The target was a DNA-binding Lrp family transcriptional regulator from Pseudomonadota.

Target sequence: MQAIFVQFKCRPGRAYAVADALVEGVEEISEVYSTSGQYDLLAKFYLAPDRDIGHFVTERLQTLDGVSDTFTTVAFKAFGRG

Starting antibody Fv, numbered sequentially along each chain: VH: QVQLVQSGAEVKKPGASVKVSCKASGYTFIRHIMHWVRQAPGQGLEWIGKIYPKFGTAHFNQKFEDRATLTVDRSTSTVYMELSSLRSEDTAVYYCAKSLYGSMEYWGQGTTVTVSS VL: DIQMTQSPSSLSASVGDRVTITCRTSGNIEKDLAWYQQKPGKAPKLLIYNADNLEDAVPSRFSGSGSGTDYTLTISSLQPEDFATYYCQHYYGITQTFGGGTKVEIK

Predicted complex (target, then binder):
């Protein structure tokens, strides 16, 4: 399994609805947090090693109602507990 | 089909704690948020909190934040609600309810908790 | 927190009447609103979600409408089995709030 981290920018007032939609609609999710700063949510996903990350993000995440932008970080090596 | 089966009625004294269970079946348990709602005799519905079974984390109505605990046993598809420092005004029927994107699609049968001296 | 005002608190109507129940919120909830029916001694039953979507197996005489801060549940032709208490509920944000309820009595 490979890990990716996705930050979500949400329309005002929609962040918690998006978080709940992620949990209920996206089985690959392992963690989600509300965040301060430029983005409103940070989520971690585990994907199969051969999974098309770009397709997953565009088709499963960016299509959620209330999401205005995403930023994906692909994780290579874990140096701690995963 | 979807089924939420709650534990039986409880009678407690003031100051005690109660733990109510809600066993789920008929859906992918870890994918759906579980709510807890209570209803005092002759009163309306009052939201206690919700738990994310996948994560084991919970959010609460501020009124209950100091006294309520939600936990999950994923191996038995069961959620638990514990309410401590009970008072007579905690006498109510307690429901679990399965979320559908914020609404409460399926409800348990309810558990009567009576707090009396 | 968003406040909810449900009205009326009770009403009496005859079989066949059109019944409307309203729910007002202190701020825009973007149609994040559900309606429930509860009969005495029973758990609530979901009727309407997202303000205007009918839950599966709910009779078509029930409908929801509204946007922003004003929402309505309508029963187009009241039936004897519709004697119940009705609640609105918002799910905008992290917390959930129920309206005070409307008891519908059949004359």
């Amino acid at each position: 399994m490979q890990a990716i981290f996705v930050q979500f920018k949400c329309r005002p007032g929609r962040a918690y609805a998006v978080a709940d939609a992620l949990v209920e609609g996206v089985e690959e999710i392992s963690e989600v947090y509300s965040t301060s700063g430029q983005y409103d949510l940070l989520a971690k996903f585990y994907l199969a090693p051969d999974r098309d990350i770009g397709h997953f993000v565009t088709e499963r995440l960016q299509t959620l109602d209330g999401v205005s932008d995403t930023f994906t970080t692909v994780a290579f090596k874990a140096f701690g507990r995963g | 089909q979807v089924q939420l089966v709650q534990s039986g009625a409880e009678v407690k004294k003031p100051g005690a704690s109660v733990k109510v269970s809600c066993k789920a079946s008929g859906y992918t348990f870890i994918r759906h948020i579980m709510h807890w709602v209570r209803q005092a005799p002759g009163q309306g519905l009052e939201w206690i909190g919700k738990i994310y079974p996948k994560f084991g984390t919970a959010h609460f109505n501020q009124k209950f934040e100091d006294r309520a605990t939600l936990t999950v046993d994923r191996s038995t598809s069961t959620v638990y609600m514990e309410l401590s420092s009970l008072r007579s005004e905690d006498t109510a029927v307690y429901y679990c309810a399965k979320s559908l994107y914020g609404s409460m699609e399926y409800w348990g049968q309810g558990t009567t908790v009576t707090v009396s001296s | 927190d968003i406040q909810m005002t449900q009205s009326p608190s009770s009403l009496s109507a005859s079989v066949g009447d059109r019944v409307t129940i309203t729910c007002r919120t202190s701020g825009n909830i973007e149609k994040d609103l559900a309606w429930y029916q509860q009969k005495p001694g029973k758990a609530p039953k979901l009727l309407i979600y997202n303000a205007d979507n009918l839950e599966d197996a709910v009779p078509s005489r029930f409908s929801g409408s509204g946007s922003g801060t004003d929402y309505t549940l309508t029963i187009s032709s009241l039936q004897p089995e519709d004697f119940a208490t009705y609640y609105c509920q918002h799910y905008y944000g992290i917390t959930q709030t129920f309206g005070g309820g409307t008891k519908v009595e059949i004359k």

All structures and outcomes were computational predictions, not experimental measurements.

## Round 1: heavy Arg31Lys

Heavy Arg31Lys, in CDR-H1, was predicted to be tolerated, and the starting sequence remained the working design. Arginine had hydrogen-bonded to the backbone of target Glu24, whereas lysine only grazed target Val23, Glu24 and Glu27. That bond appeared dispensable, at least with the positive charge retained.

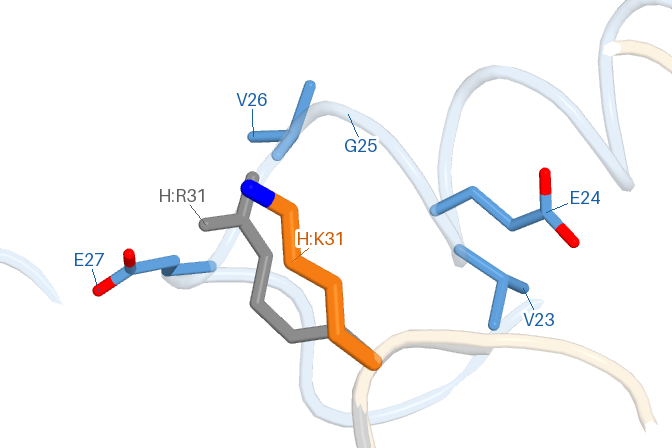
Heavy Arg31Lys, with the old side chain in gray, the new in orange, and target Val23 to Glu27 in blue. Only one of the repeated predictions is pictured each time, with dashes for its possible hydrogen bonds; some don't hold up in repeat predictions, and the text doesn't count them.

## Round 2: heavy Arg31Lys + Phe55Tyr

The calculation strongly disfavored heavy Arg31Lys + Phe55Tyr, and the pair was dropped. Heavy Phe55, in CDR-H2, had rested against target Val23, Ser30 and Val32; the variant could not be placed reliably. Since Arg31Lys alone was tolerated, the tyrosine was probably responsible, perhaps because its hydroxyl was costly to bury.

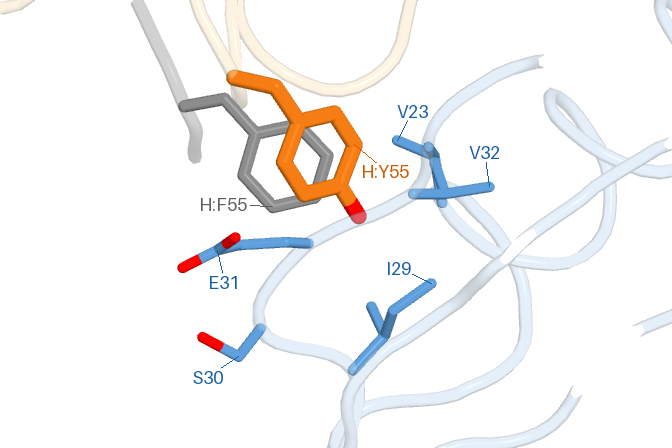
Heavy Phe55Tyr with target Val23 and Ile29 to Val32.

## Round 3: heavy His32Lys + light Gln96Tyr

Predicted affinity rose with heavy His32Lys + light Gln96Tyr, and both entered the working design. Heavy Lys32 packed against target Glu24, which histidine had only brushed, plausibly suiting this acidic helix. Light Tyr96 just reached target Asp20, whereas glutamine had lacked a steady partner. Heavy Arg31 gained a hydrogen bond to the target Gly25 backbone, while heavy Phe55 lost target Val32 and light Glu30 lost its salt bridge to target Arg11. Neither mutation could be credited alone.

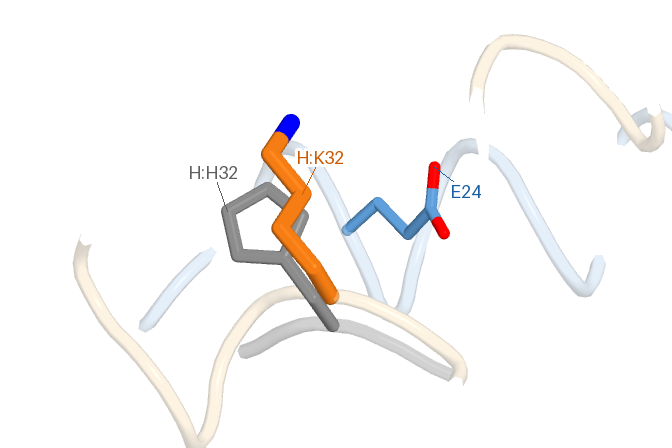
Heavy His32Lys with target Glu24.

## Round 4: heavy Lys32His + Lys54Met

With heavy Lys32His + Lys54Met, the modelled interaction became much weaker, so both lysines stayed. Histidine gave up the packing against target Glu24. Methionine, in CDR-H2, still touched target Ile29 but could not replace lysine's hydrogen bonds to the target backbone at Glu27 and Ile29. Heavy Arg31 also shifted from target Glu24 and Gly25 to Glu27. Either mutation could have contributed.

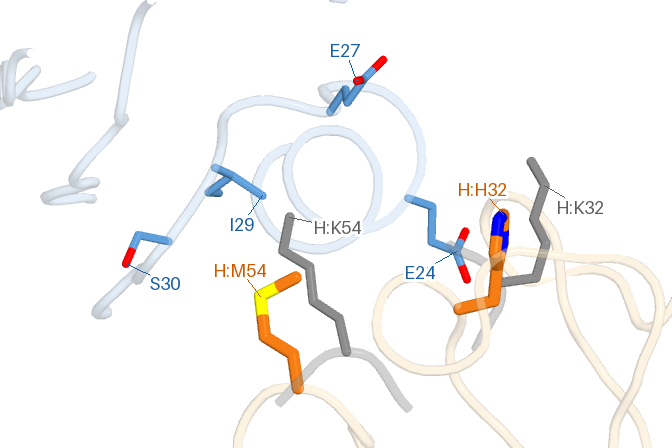
Heavy Lys32His + Lys54Met with target Glu24, Glu27, Ile29 and Ser30.

## Round 5: heavy Arg31Asn + Lys54Trp

Heavy Arg31Asn + Lys54Trp was predicted to be severely damaging and was discarded. The original long, basic side chains had hydrogen-bonded to the target backbone, arginine at Glu24 and Gly25, lysine at Glu27 and Ile29. A short amide and a bulky ring were plausibly poor substitutes, but no dependable structure emerged to show this.

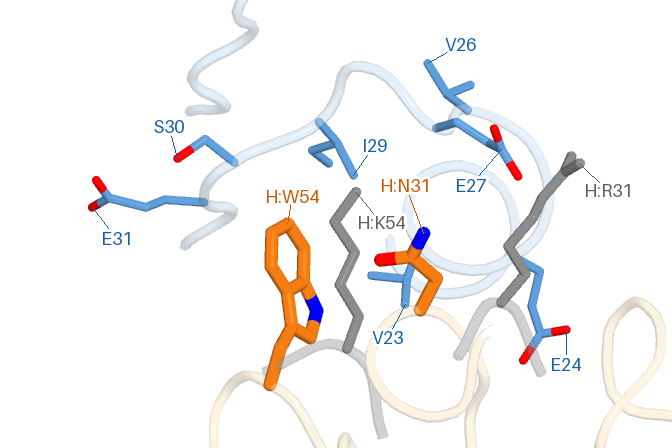
Heavy Arg31Asn + Lys54Trp with target residues including Glu24, Glu27 and Ile29.

## Round 6: light Tyr92Phe

Light Tyr92Phe, in CDR-L3, left predicted affinity essentially unchanged and was not adopted. Both rings lay against Gly13 in a target loop. Glycine leaves the backbone accessible to a flat side chain, so the ring probably mattered more than its hydroxyl.

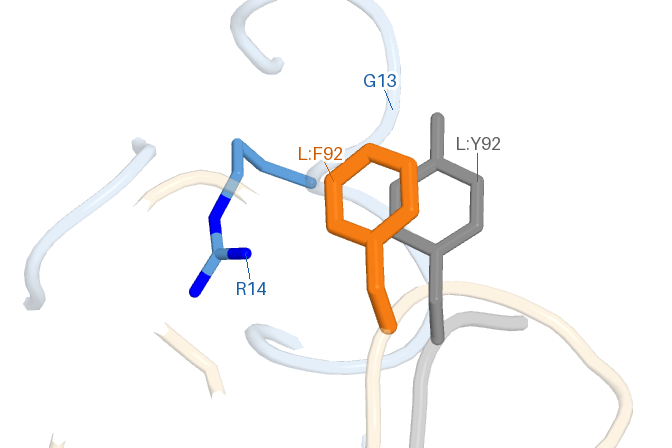
Light Tyr92Phe with target Gly13 and Arg14.

## Round 7: heavy Tyr101Trp

Predicted affinity fell with heavy Tyr101Trp, in CDR-H3, and tyrosine was retained. Tyrosine had skimmed target Glu24, and tryptophan added only a marginal contact with target Ala21. Light Glu30 regained its salt bridge to target Arg11, but heavy Arg31 lost its bond to target Gly25 and heavy Lys54 its packing against target Ile29. The larger ring may have disturbed the fit elsewhere.

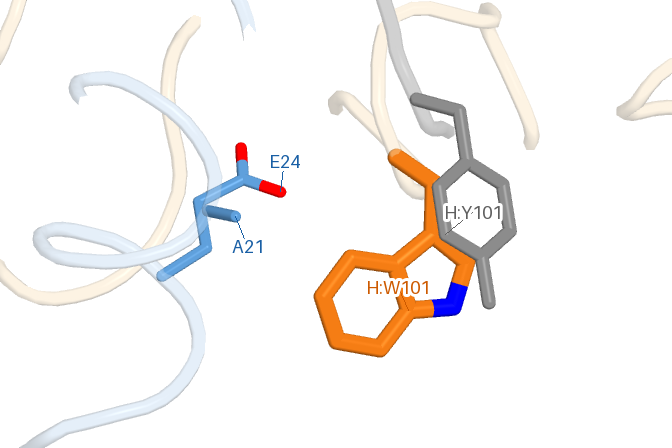
Heavy Tyr101Trp with target Ala21 and Glu24.

## Round 8: heavy Lys32Glu

Heavy Lys32Glu was disfavored by the calculation and set aside. Lysine had packed against target Glu24, whereas glutamate held no stable contact, as expected if like charges repelled. Heavy Ile33 also lost its backbone hydrogen bond to Glu24. New contacts from heavy Leu100 and Tyr101 to the same target helix apparently did not compensate.

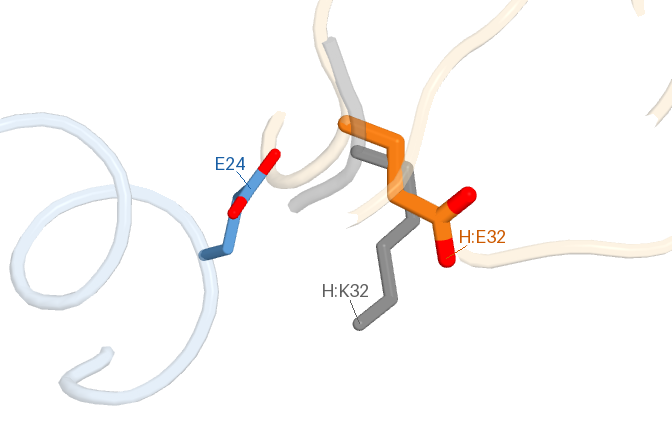
Heavy Lys32Glu with target Glu24.

## Round 9: light Glu30Asp + Glu55Ala

Light Glu30Asp + Glu55Ala was predicted to be advantageous, and both mutations were carried forward. In CDR-L1, the shorter aspartate preserved the salt bridge to target Arg14 and also packed against it. Light position 55, in CDR-L2, had no persistent target contact before or after. The closer fit to Arg14 offered an explanation, although removing the other negative charge could also have helped.

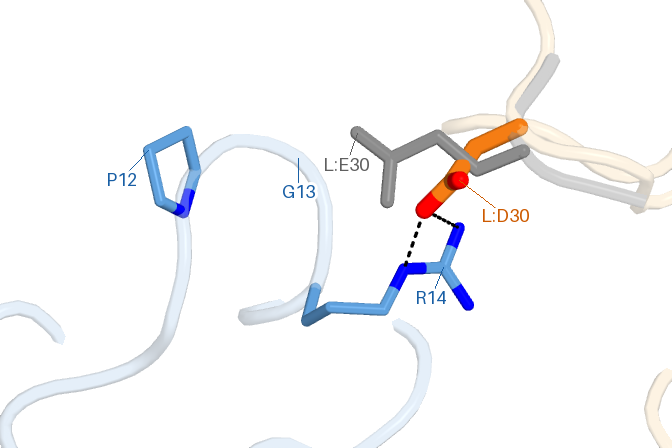
Light Glu30Asp with target Pro12, Gly13 and Arg14.

## Round 10: light Asp30Asn

Light Asp30Asn weakened the modelled interaction, so aspartate stayed. Asparagine, similar in size but neutral, lost both the salt bridge and the packing with target Arg14, leaving only glancing contact with it and target Pro12. This suggested that the position needed charge as well as shape.

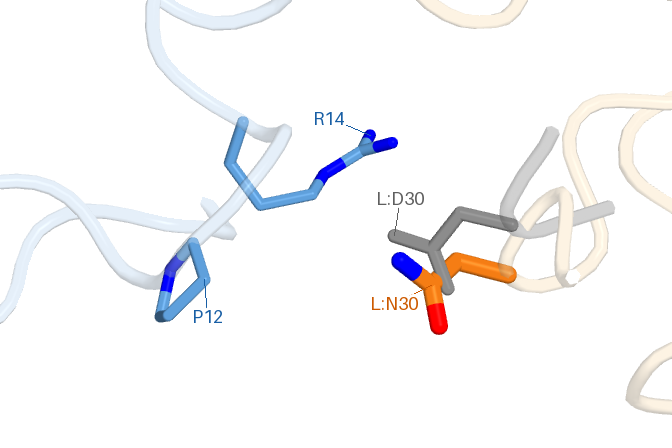
Light Asp30Asn with target Pro12 and Arg14.

## Round 11: heavy Arg31Tyr + Lys54Met

After heavy Arg31Tyr + Lys54Met, predicted affinity fell sharply, and the working design was kept. Tyrosine traded arginine's hydrogen bond to the target Gly25 backbone for packing against target Glu27. Methionine again touched target Ile29 without lysine's bonds to the backbone, and heavy Phe55 gained contact with target Glu31. Packing seemed a poor replacement for hydrogen bonding here, though neither mutation was tested alone.

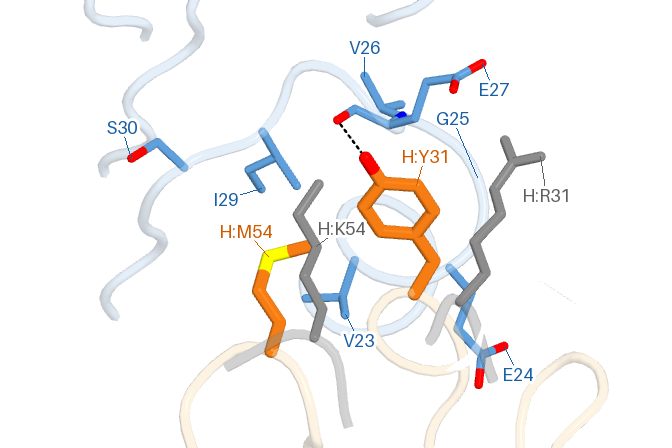
Heavy Arg31Tyr + Lys54Met with target residues including Gly25, Glu27 and Ile29.

## Round 12: heavy Arg31Thr + Tyr52Phe

Heavy Arg31Thr + Tyr52Phe was strongly disfavored by the calculation and was not retained. Heavy Tyr52, in CDR-H2, had hydrogen-bonded to target Asp20 while packing against it and target Val23. Phenylalanine lacked the necessary hydroxyl, and threonine probably lacked arginine's reach to target Gly25. The variant's placement was too uncertain to confirm either explanation.

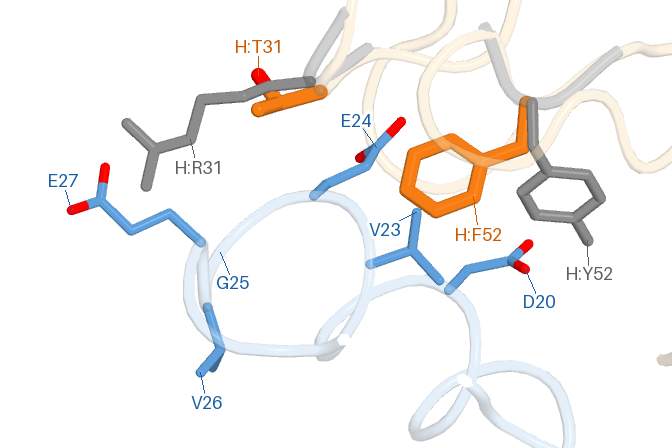
Heavy Arg31Thr + Tyr52Phe, laid onto the earlier design's pose, with target Asp20 and Val23 to Glu27.

## Round 13: heavy Ile33Met

Heavy Ile33Met, in CDR-H1, was predicted to be damaging, and isoleucine remained. Both residues packed against target Asp20 and Glu24 and bonded to Glu24 through their backbone, so their own contacts did not explain the result. Heavy Tyr52, however, lost its packing against Asp20, hinting that the branched isoleucine helped position that ring.

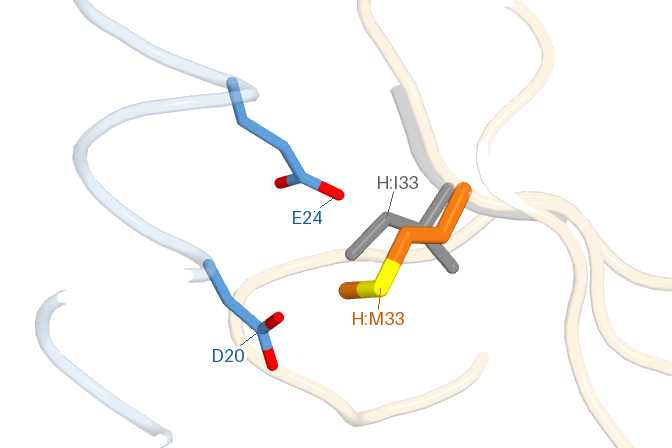
Heavy Ile33Met with target Asp20 and Glu24.

## Round 14: heavy Ser99Asn

With heavy Ser99Asn, in CDR-H3, the modelled interaction grew stronger, and the mutation joined the working design. Serine had by then made only faint contact with target Glu24, whereas the longer asparagine hydrogen-bonded to it. Heavy Lys32 also gained a salt bridge to Glu24, suggesting that the amide helped orient the carboxylate.

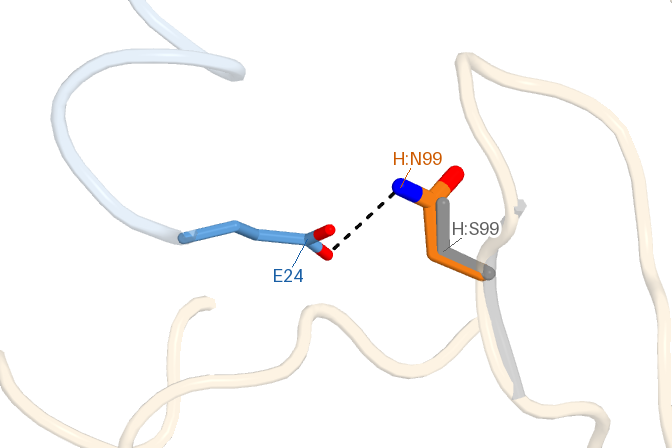
Heavy Ser99Asn with target Glu24.

## Round 15: heavy Phe55Ser + light Asp30Lys

Heavy Phe55Ser + light Asp30Lys greatly lowered predicted affinity and was rejected. Serine removed the ring that had covered target Val23 and Ser30, while lysine reversed the charge that had paired with target Arg14. Both were plausible liabilities, but their effects were not separated, and the model found no convincing arrangement for the complex.

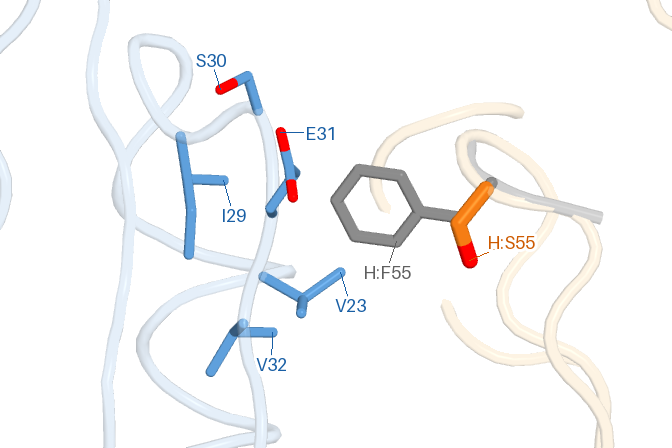
Heavy Phe55Ser, laid onto the earlier design's pose, with target Val23 and Ile29 to Val32.

## The final design and the target's preferences

The best design came from round 14 and combined heavy His32Lys + Ser99Asn with light Glu30Asp + Glu55Ala + Gln96Tyr. The calculation favored it far above the start and modelled its interface with confidence.

Final sequence: VH: QVQLVQSGAEVKKPGASVKVSCKASGYTFIRKIMHWVRQAPGQGLEWIGKIYPKFGTAHFNQKFEDRATLTVDRSTSTVYMELSSLRSEDTAVYYCAKNLYGSMEYWGQGTTVTVSS VL: DIQMTQSPSSLSASVGDRVTITCRTSGNIDKDLAWYQQKPGKAPKLLIYNADNLADAVPSRFSGSGSGTDYTLTISSLQPEDFATYYCQHYYGITYTFGGGTKVEIK

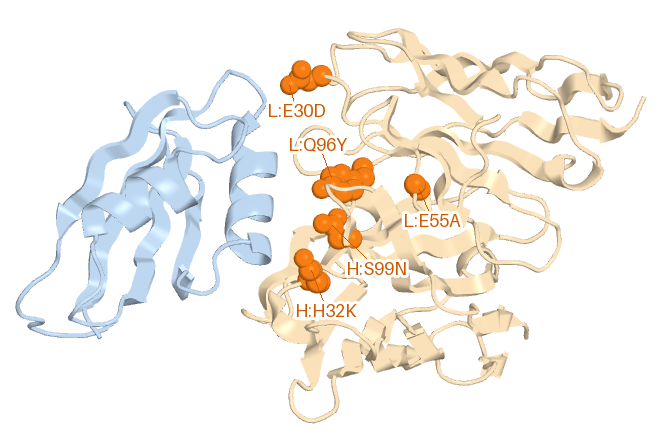
The final complex, with the target in pale blue, the binder in pale orange, and side chains that differ from the start as orange spheres.

The predictions favored basic and hydrogen-bonding side chains around the target's acidic helix: heavy Lys32 and Asn99 at Glu24, heavy Lys50 and Tyr52 at Asp20, with branched heavy Ile33 packed against both acids. Long, positive donors at heavy 31 and 54 suited the target backbone from Glu24 to Ile29, and phenylalanine at heavy 55 suited target Val23 and Ser30. On the light chain, the favored design paired Asp30 and Asp32 with target Arg14, an aromatic ring at 92 with target Gly13, and Ile94 with target Tyr16. Heavy Lys50 and light Asp32 and Ile94 were never varied, so their roles rested on modelled contacts alone.

The predictions argued against an acid at heavy 32, loss of negative charge at light 30, methionine at heavy 33, tryptophan at heavy 101 and probably tyrosine at heavy 55. Every replacement of heavy Tyr52, Lys54 or Phe55 was strongly disfavored, although each was tried only alongside another mutation.